Interviewer: The site has an arginine on one strand, its long, charged side chain lying among hydrophobic neighbours. It belongs to urease accessory protein UreD from Xanthomonadales, possibly just one domain, and the binder is a nanobody.

The target sequence is MIESDAAEARSAHAAGAPGPPPWHASLQLRLGRDGQSCTRLVHNHHRGPLRVQRVLYPEGPDLAHVLLLHPPGGIAGGDQKVAAGACLEWLPQEAILFDGADASQHMQIDLDATATLFGWDIVQLGRIAAGEQWLRGRWRQRLLLRRDGRERWREVADLTATDRLRDSPLGLGGHPVMATAWAAAPSMPAQQAELVEALRERATQFALPCGISWLPAPTELLLIRALGPSGELVRALLEGLWDALRPTLIGRDAHRPRIWDT

The starting nanobody is QVQLQESGGGLVQAGGSLRLSCAASGSNGGFINMGWYRQAPGKQREFVAISIGGIFALAGSVKGRFTISRDNAKNTVYLQMNSLEPEDTAVYYCNVNAGAKDYWGQGTQVTVSA

The predicted pose of the binder on its target:
């Protein structure tokens, strides 16, 4: 249960303004392995427009891809639990903040000791294709990642549309799209140096600012940050990095079913 | 050619405060994933805090006691360390990932006496 600040958001609904209505949304997911070693979405609950669009198994039953629909603004939250041996790839479409949007997002991801995660969050400031700039509004985000009941990573963002961070080289550098990706798997600490090197080399092939860092124990998290002029370009970079990362994350079993059976 | 200048370390009594600074220079494209790590004698280097294009994150072990902030005009990231404990004794390193490479400062010693 991750619903806070609902009372404050409800007062915004009463306005007769023509802008997009405030949204209150929450999403609770639990992924586990069934008795047959298949990763399944075993609990899926949503309130409001933040919801699972579909679950796909493009690599066989051991790996689930969860596709999401996300509203353009409002308040959203989520709680994702990933059971032992399960693997979650959390790959939502970009969240687009319309001019005037005041959005709050929070997410908690609870990983079992042997669970695997790769996920990203892509935020686009304004409806860029329509020529819109995000000149008014506020973006707040909280992300909490836990493993085996212990906090491993916590993000906090609070960005107003007029914040100088948007143009700062220590911030968004004038880019209207920002993304963060996270990867955590039991196998990664042993392979992180080679993986980081390979990912950084791959990233240079996309002409976008991109940082790739391994956060050592006890955090044990691969962290990717990317900036760009459009959601499409940033997503293409993240997909390229994800393709490079997947053999380490999901192991040979997700890679093997088509090749090694012959 | 990225250069990192750390400052602010020193000796402090338990319960005290220090503020570390890391000034970055030499990059044409800005600084992504700029943060603080620490390494105590005989231990592995651990993550402390990071600024990721303006999103801040902190290790659980320092939650509520440390904060990370920035001065965009000076390309400087700060680590404010409050309620220091002897377990916080370590060499603190500034790190930047700017594309294909990590860049590390020389480190600044923080010693917290009981």
């Amino acid at each position: 249960m991750i619903e806070s600040d609902a009372a404050e958001a409800r007062s915004a609904h009463a306005a007769g303004a023509p802008g997009p209505p405030p949204w209150h949304a929450s999403l609770q997911l639990r992924l586990g392995r069934d008795g047959q070693s298949c990763t399944r979405l075993v609990h899926n609950h949503h309130r409001g427009p933040l919801r699972v669009q579909r679950v796909l198994y493009p690599e066989g039953p051991d790996l689930a891809h969860v596709l999401l629909l996300h509203p353009p603004g409002g308040i959203a939250g989520g709680d994702q639990k990933v059971a032992a041996g399960a693997c979650l790839e959390w790959l939502p479409q970009e969240a687009i903040l319309f001019d005037g949007a005041d959005a709050s997002q929070h997410m908690q991801i609870d990983l079992d000791a042997t669970a695997t995660l790769f996920g990203w969050d892509i935020v686009q400031l304004g409806r860029i294709a329509a020529g819109e700039q995000w000149l008014r509004g506020r973006w707040r985000q909280r992300l909490l990642l836990r493993r085996d009941g212990r906090e491993r990573w916590r993000e906090v963002a609070d960005l107003t549309a007029t914040d100088r961070l948007r143009d700062s080289p220590l911030g968004l550098g004038g880019h209207p799209v920002m993304a963060t990706a996270w990867a955590a798997a039991p196998s990664m600490p042993a392979q992180q140096a080679e993986l980081v090197e390979a990912l950084r080399e791959r990233a240079t092939q996309f002409a976008l600012p991109c940082g790739i860092s391994w956060l050592p124990a006890p955090t044990e998290l691969l962290l990717i940050r990317a900036l760009g002029p459009s959601g499409e370009l940033v997503r293409a970079l993240l997909e390229g990095l994800w393709d490079a990362l997947r053999p380490t994350l999901i192991g040979r079993d997700a890679h093997r079913p088509r090749i090694w059976d012959t | 050619q990225v250069q990192l200048q750390e400052s602010g370390g020193g000796l402090v009594q338990a319960g005290g405060s220090l503020r570390l600074s890391c000034a970055a220079s030499g990059s044409n494209g800005g600084f992504i994933n700029m943060g603080w790590y620490r390494q105590a004698p005989g231990k592995q280097r651990e993550f402390v805090a990071i600024s990721i294009g303006g999103i801040f994150a902190l290790a659980g072990s320092v939650k509520g006691r440390f904060t990370i902030s920035r001065d965009n005009a000076k390309n400087t990231v700060y680590l404010q360390m409050n309620s220091l404990e002897p377990e916080d004794t370590a060499v603190y390193y500034c790190n930047v990932n700017a594309g294909a490479k990590d860049y590390w400062g020389q480190g600044t010693q923080v010693t917290v006496s009981a």

How should we read the comparisons?

Designer: Every structure and effect here is a computed prediction, judged at the interface, and none is measured. Numbering runs sequentially along each chain, without an antibody scheme. That arginine is the target's Arg225. Each variant edits the nanobody and is compared with the running best, initially the starting design.

Interviewer: What happens with Phe56Leu in CDR2 and Asp102Tyr in CDR3?

Designer: Predicted affinity is far lower. Phe56 pairs backbones with the target's Val156, and Asp102 forms a salt bridge with the target's Arg200. Tyrosine lacks that negative charge, a plausible cost, but the variant has no reliable placement, so its contacts can't be read.

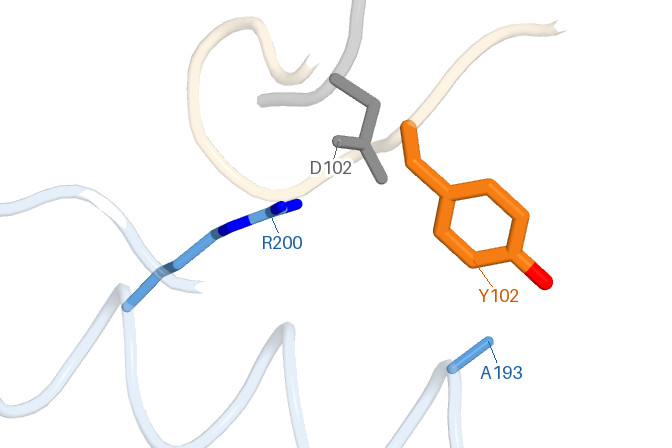
Asp102Tyr near the target's Ala193 and Arg200, with the old side chain gray, the new one orange and target residues blue. Here and below, any dashes link polar atoms that lie close in one sampled model; a bond that most other predictions lack is treated as absent in the text.

Interviewer: And Gly30Ser in CDR1 with Ala100Thr in CDR3?

Designer: This ranks better and becomes the running best. Position 30 still only grazes the target's Pro169, now Leu227 too, while position 100 stays loosely against its Arg200 and Thr204. Such faint contacts don't explain the gain.

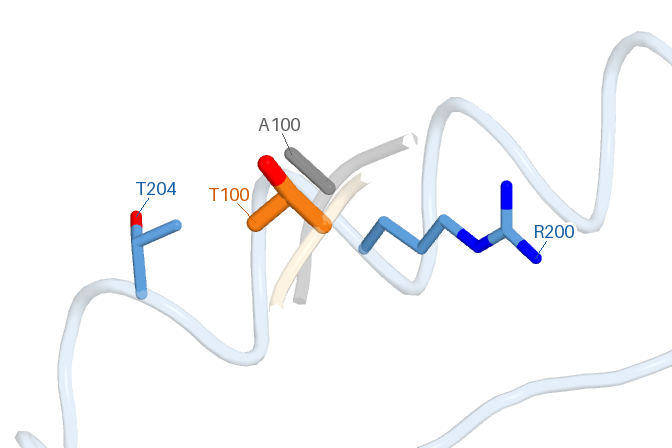
Ala100Thr beside the target's Arg200 and Thr204.

Interviewer: What about Ile50Phe and Gly53Arg, both in CDR2?

Designer: The variant scores far below the running best. Ile50 rests on the target's Trp153 and Leu223, and the Gly53 backbone hydrogen-bonds to Arg225. No dependable complex emerges after the edits. Added bulk, or a positive charge near Arg225, could be responsible.

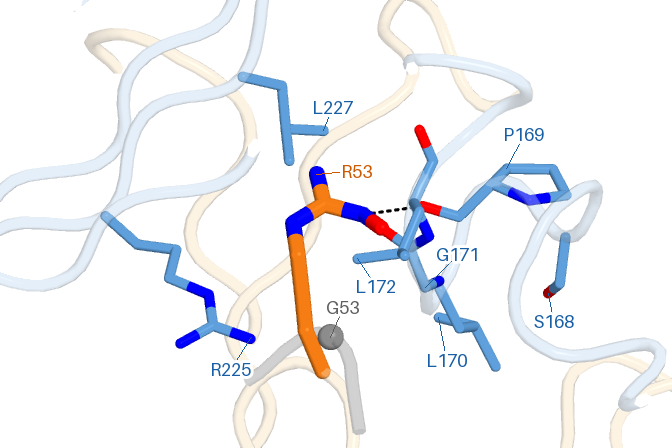
Gly53Arg near the target's Leu170, Gly171, Leu172 and Arg225.

Interviewer: How do Ser30Gly and Phe31Ser fare in CDR1?

Designer: Predicted affinity decreases. Phe31 covers the target's Pro169 and Leu170 and makes a backbone hydrogen bond with Pro169, whereas serine only brushes them. That hydrophobic loop probably suits a ring, though undoing the serine at 30 may also contribute.

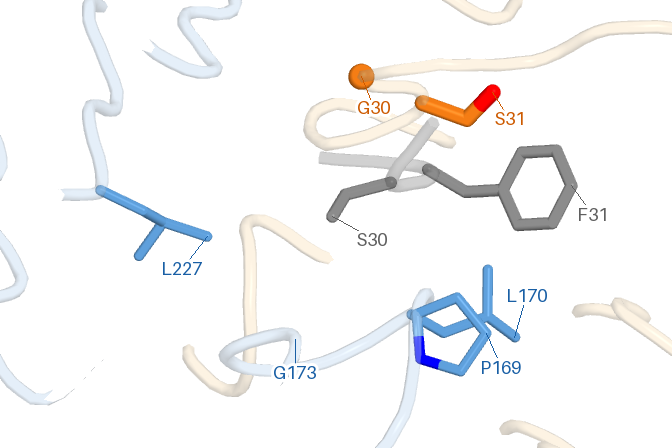
Phe31Ser and Ser30Gly by the target's Pro169, Leu170 and Leu227.

Interviewer: Take Ser30Trp, with Ala57Asn in CDR2.

Designer: The pair ranks worse. Trp30 reaches the target's His175 and Pro209, and Asn57 stays on Trp153 while adding a hydrogen bond to the Arg154 backbone. But the nanobody's Gly53 and Phe56 lose their bonds to Arg225 and Val156, so the new contacts may come at the expense of CDR2's fit.

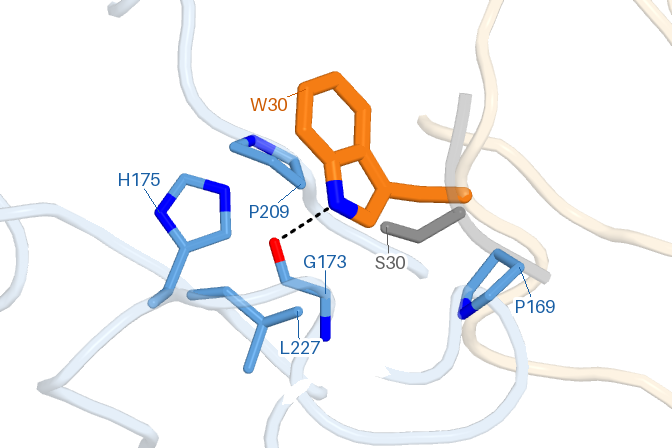
Ser30Trp near the target's Pro169, His175 and Pro209.

Interviewer: What do Asn97Ile and Asp102Gly do in CDR3?

Designer: The nanobody is predicted to bind far more weakly. Isoleucine still lies on the target's Gly211 but cannot make asparagine's hydrogen bond to the Ile212 backbone, and glycine gives up the Arg200 salt bridge. Either polar loss could matter.

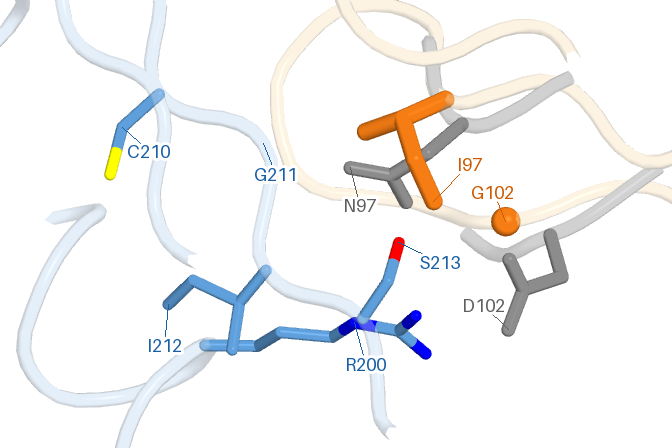
Asn97Ile and Asp102Gly with the target's Arg200, Gly211 and Ile212.

Interviewer: And Ile52Phe with Phe56Leu in CDR2?

Designer: Predicted affinity is higher, and both edits carry forward. Ile52 contacts the target's Leu223 and bonds to Arg225 through its backbone; Phe52 instead lies against Arg225 and Leu227. An aromatic ring can sit well along an arginine, which may help. Leu56 keeps the Val156 backbone pairing, casting more suspicion on Asp102Tyr in the first variant.

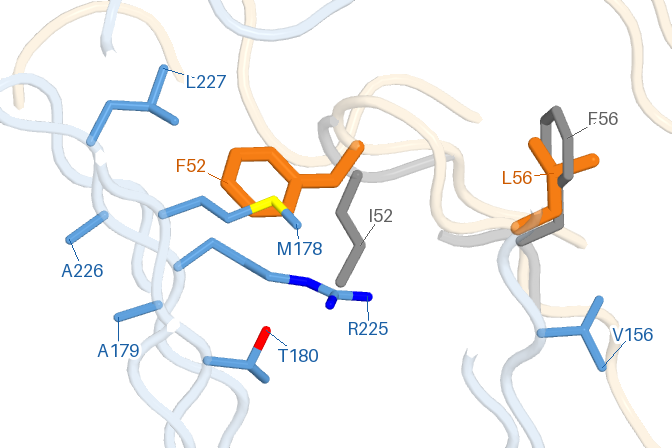
Ile52Phe and Phe56Leu among the target's Val156, Thr180, Arg225 and Leu227.

Interviewer: What comes of Ile50Arg and Gly53Asn?

Designer: They rank far worse. In the running best, Ile50 lightly touches the target's Leu215 and Leu223, and Gly53 skims its loop from Leu170 to Leu172. The variant can't be placed with confidence. A charge among leucines or a side chain crowding that loop may be the trouble, but these positions only ever change together.

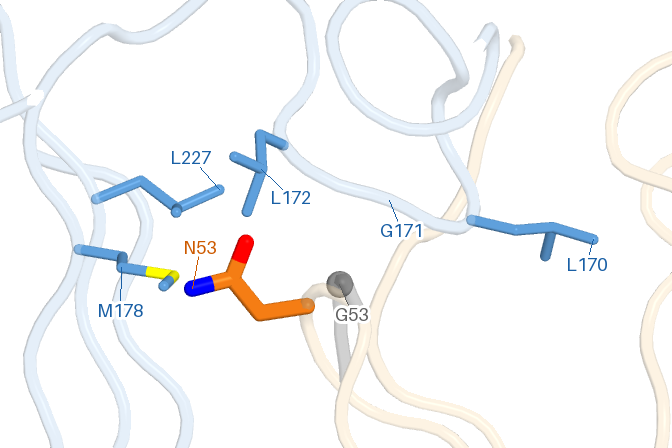
Gly53Asn, laid onto the earlier design's pose, near the target's Leu170, Gly171 and Leu172.

Interviewer: How about Ile32Leu in CDR1 and Leu58Tyr in CDR2?

Designer: Predicted affinity increases, giving a new running best. Leu32 keeps the contacts with the target's Pro209, Cys210 and Gly211 and trades Arg225 for Leu227, while neighbouring Asn33 gains a hydrogen bond to the Gly211 backbone. Position 58 goes from grazing the target's Arg154 to pairing backbones with it. Both loops seem better seated, and neither edit can claim the gain alone.

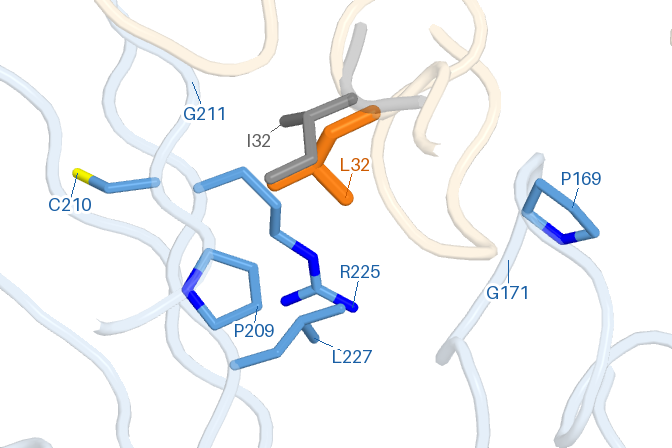
Ile32Leu beside the target's Pro209, Cys210, Gly211 and Leu227.

Interviewer: What is the result of Phe52Trp with Asp102Tyr?

Designer: It scores far below the running best. By now Phe52 nestles among the target's Trp153, Glu155, Thr180, Leu223 and Arg225; tryptophan retains only Arg225, perhaps because it is too large. Tyr102 touches Arg200 without a salt bridge, and CDR1 loses hydrogen bonds to Pro169 and Gly211.

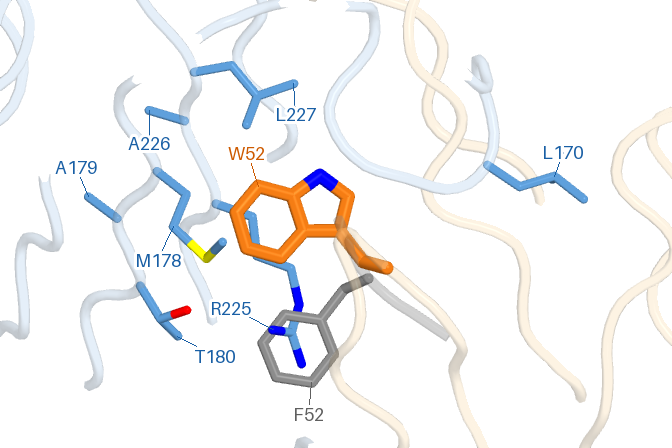
Phe52Trp near the target's Thr180, Arg225 and Leu227.

Interviewer: And Leu32Ala with Phe52Tyr?

Designer: Predicted affinity is lower. Tyr52 keeps most of phenylalanine's packing and hydrogen-bonds to the target's Glu155, though its backbone bond to Arg225 goes. Ala32 makes no lasting contact, and the nanobody's Asn33 lets go of Gly211. The shortened side chain at 32 looks the likelier cause.

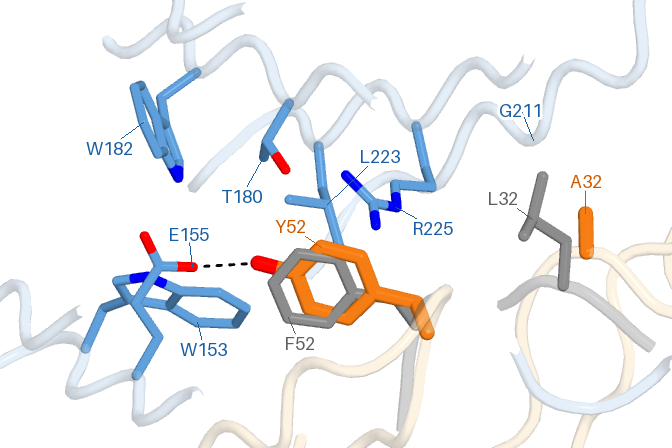
Phe52Tyr and Leu32Ala with the target's Trp153, Glu155, Gly211 and Arg225.

Interviewer: Where do Ala57Val and Asn97Tyr land?

Designer: Far below the running best. Valine meets the target's Trp153 and Glu155 just as alanine does. Tyr97 spreads over its Arg200, Cys210 and Gly211, but the Ile212 hydrogen bond disappears, as does Asn33's hold on Gly211. A small polar side chain seems better suited to this exposed backbone.

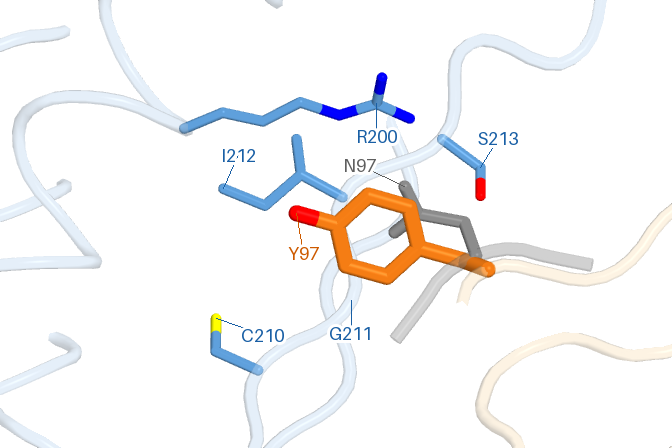
Asn97Tyr by the target's Arg200, Cys210, Gly211 and Ile212.

Interviewer: What about Leu32Gly and Ile50Leu?

Designer: Predicted affinity decreases sharply. Gly32 leaves the target's Pro209 to Gly211 stretch, and Asn33 again loses Gly211, suggesting that bulk at 32 supports its neighbour. Leu50 keeps the target's Trp153 but misses Leu223, so even an isomer may fit differently.

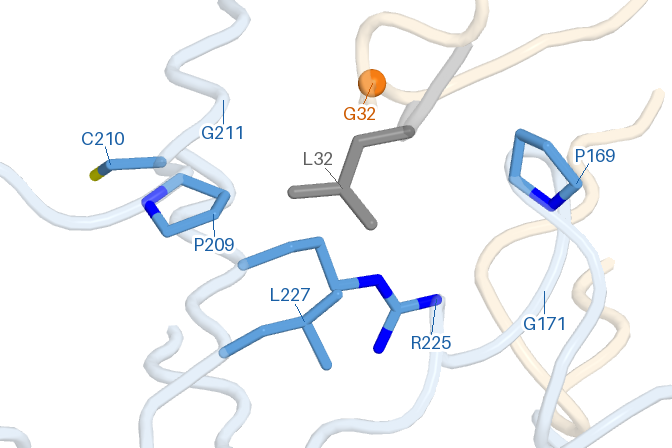
Leu32Gly near the target's Pro209, Cys210, Gly211 and Leu227.

Interviewer: And Gly29Trp in CDR1 with Tyr58Asp?

Designer: The ranking is about the same, and the running best stays. Trp29, like glycine, only brushes the target's Pro169. Asp58 preserves the backbone pairing with Arg154 and adds a salt bridge to it, with no net benefit. The backbone may matter more than the side chain here.

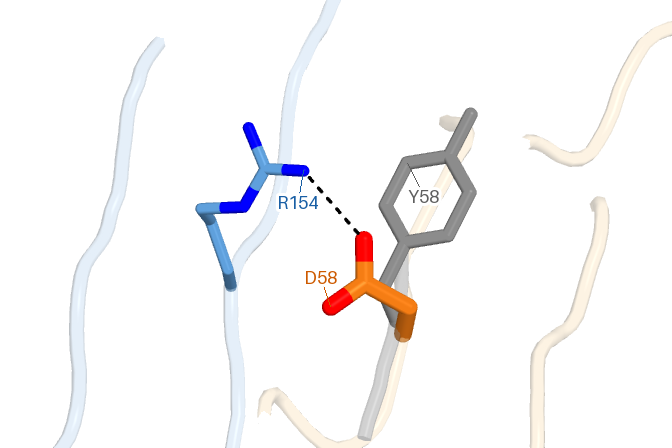
Tyr58Asp beside the target's Arg154.

Interviewer: How do Phe52Glu and Leu56Lys compare?

Designer: This variant is predicted to bind more weakly. Glu52 forms a salt bridge with Arg225 but abandons the ring's other partners, and the nanobody's Ile50 comes off Trp153 and Leu223. Lys56 still pairs with the target's Val156. Charge pairing apparently doesn't repay the lost packing.

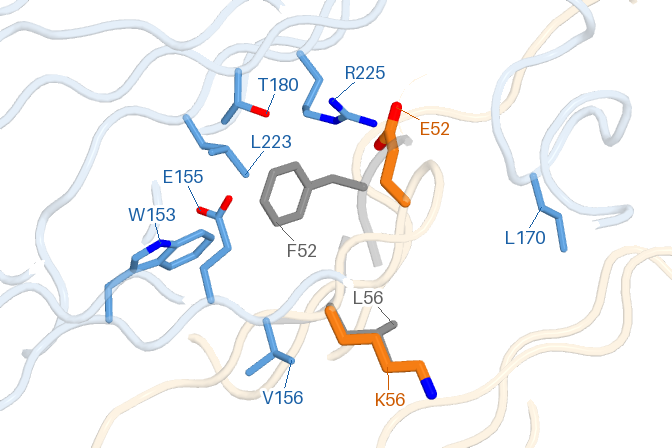
Phe52Glu and Leu56Lys with the target's Trp153, Val156, Leu223 and Arg225.

Interviewer: What happens with Asn33Gln in CDR1 and Ile55Leu in CDR2?

Designer: They rank worse. The longer Gln33 keeps a hydrogen bond to the target's Ser213 and adds one to Arg225, but loses Gly211. Leu55 stays on its Trp139, Glu155 and Ala157 while leaving Arg225. The nanobody's Phe31 also slips off Pro169, so small shape changes seem to spread.

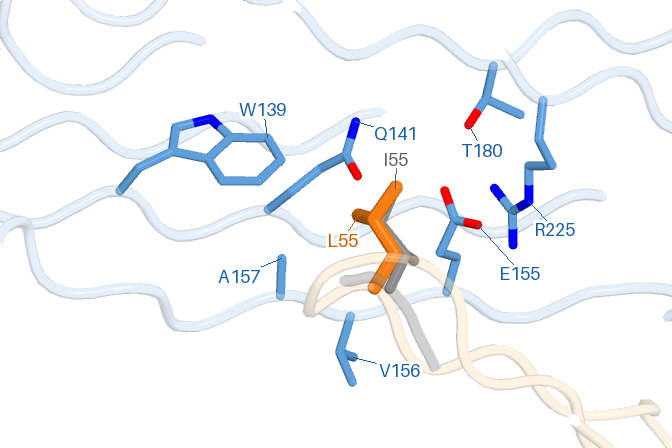
Ile55Leu among the target's Trp139, Glu155, Ala157 and Arg225.

Interviewer: Which design is best overall?

Designer: The one carrying Gly30Ser, Ile32Leu, Ile52Phe, Phe56Leu, Leu58Tyr and Ala100Thr. It ranks far better than the start, with a confidently predicted interface.

Its sequence is QVQLQESGGGLVQAGGSLRLSCAASGSNGSFLNMGWYRQAPGKQREFVAISFGGILAYAGSVKGRFTISRDNAKNTVYLQMNSLEPEDTAVYYCNVNAGTKDYWGQGTQVTVSA

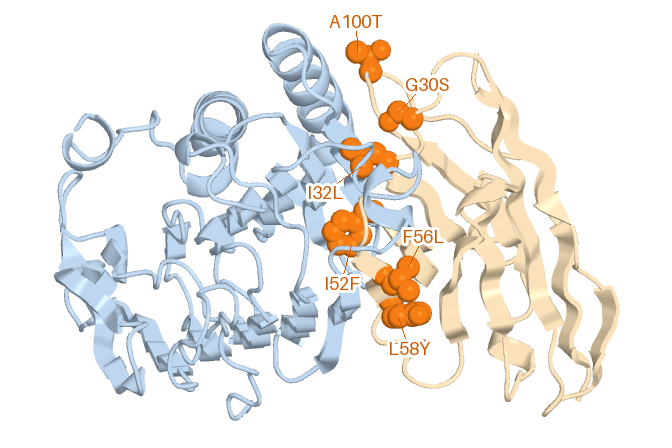
The whole final complex, with the target pale blue, the nanobody pale orange and side chains that differ from the start as orange spheres.

Interviewer: So what does this target want from a binder?

Designer: The predictions favor a hydrophobic centre: Phe52 against the target's Arg225, Trp153 and Leu223, flanked by Ile50 and Ile55, with glycine at 53. In CDR1 they favor Phe31 on the target's Pro169 and Leu170, and a leucine-sized side chain at 32. The preferred polar anchors are short: Asn33 and Asn97 bonding to the target's strand from Gly211 to Ser213, and Asp102 opposite its Arg200. Positions 56 and 58 pair through their backbones and look more permissive. The framework contributes too, with Tyr37 and Phe47 on the target's Leu215.

Because the edits come in pairs, each preference is an inference. The predictions argue against shrinking 31 or 32, enlarging 50 or 53, placing tryptophan or glutamate at 52, and giving up the hydrogen bonds at 33 and 97 or the negative charge at 102.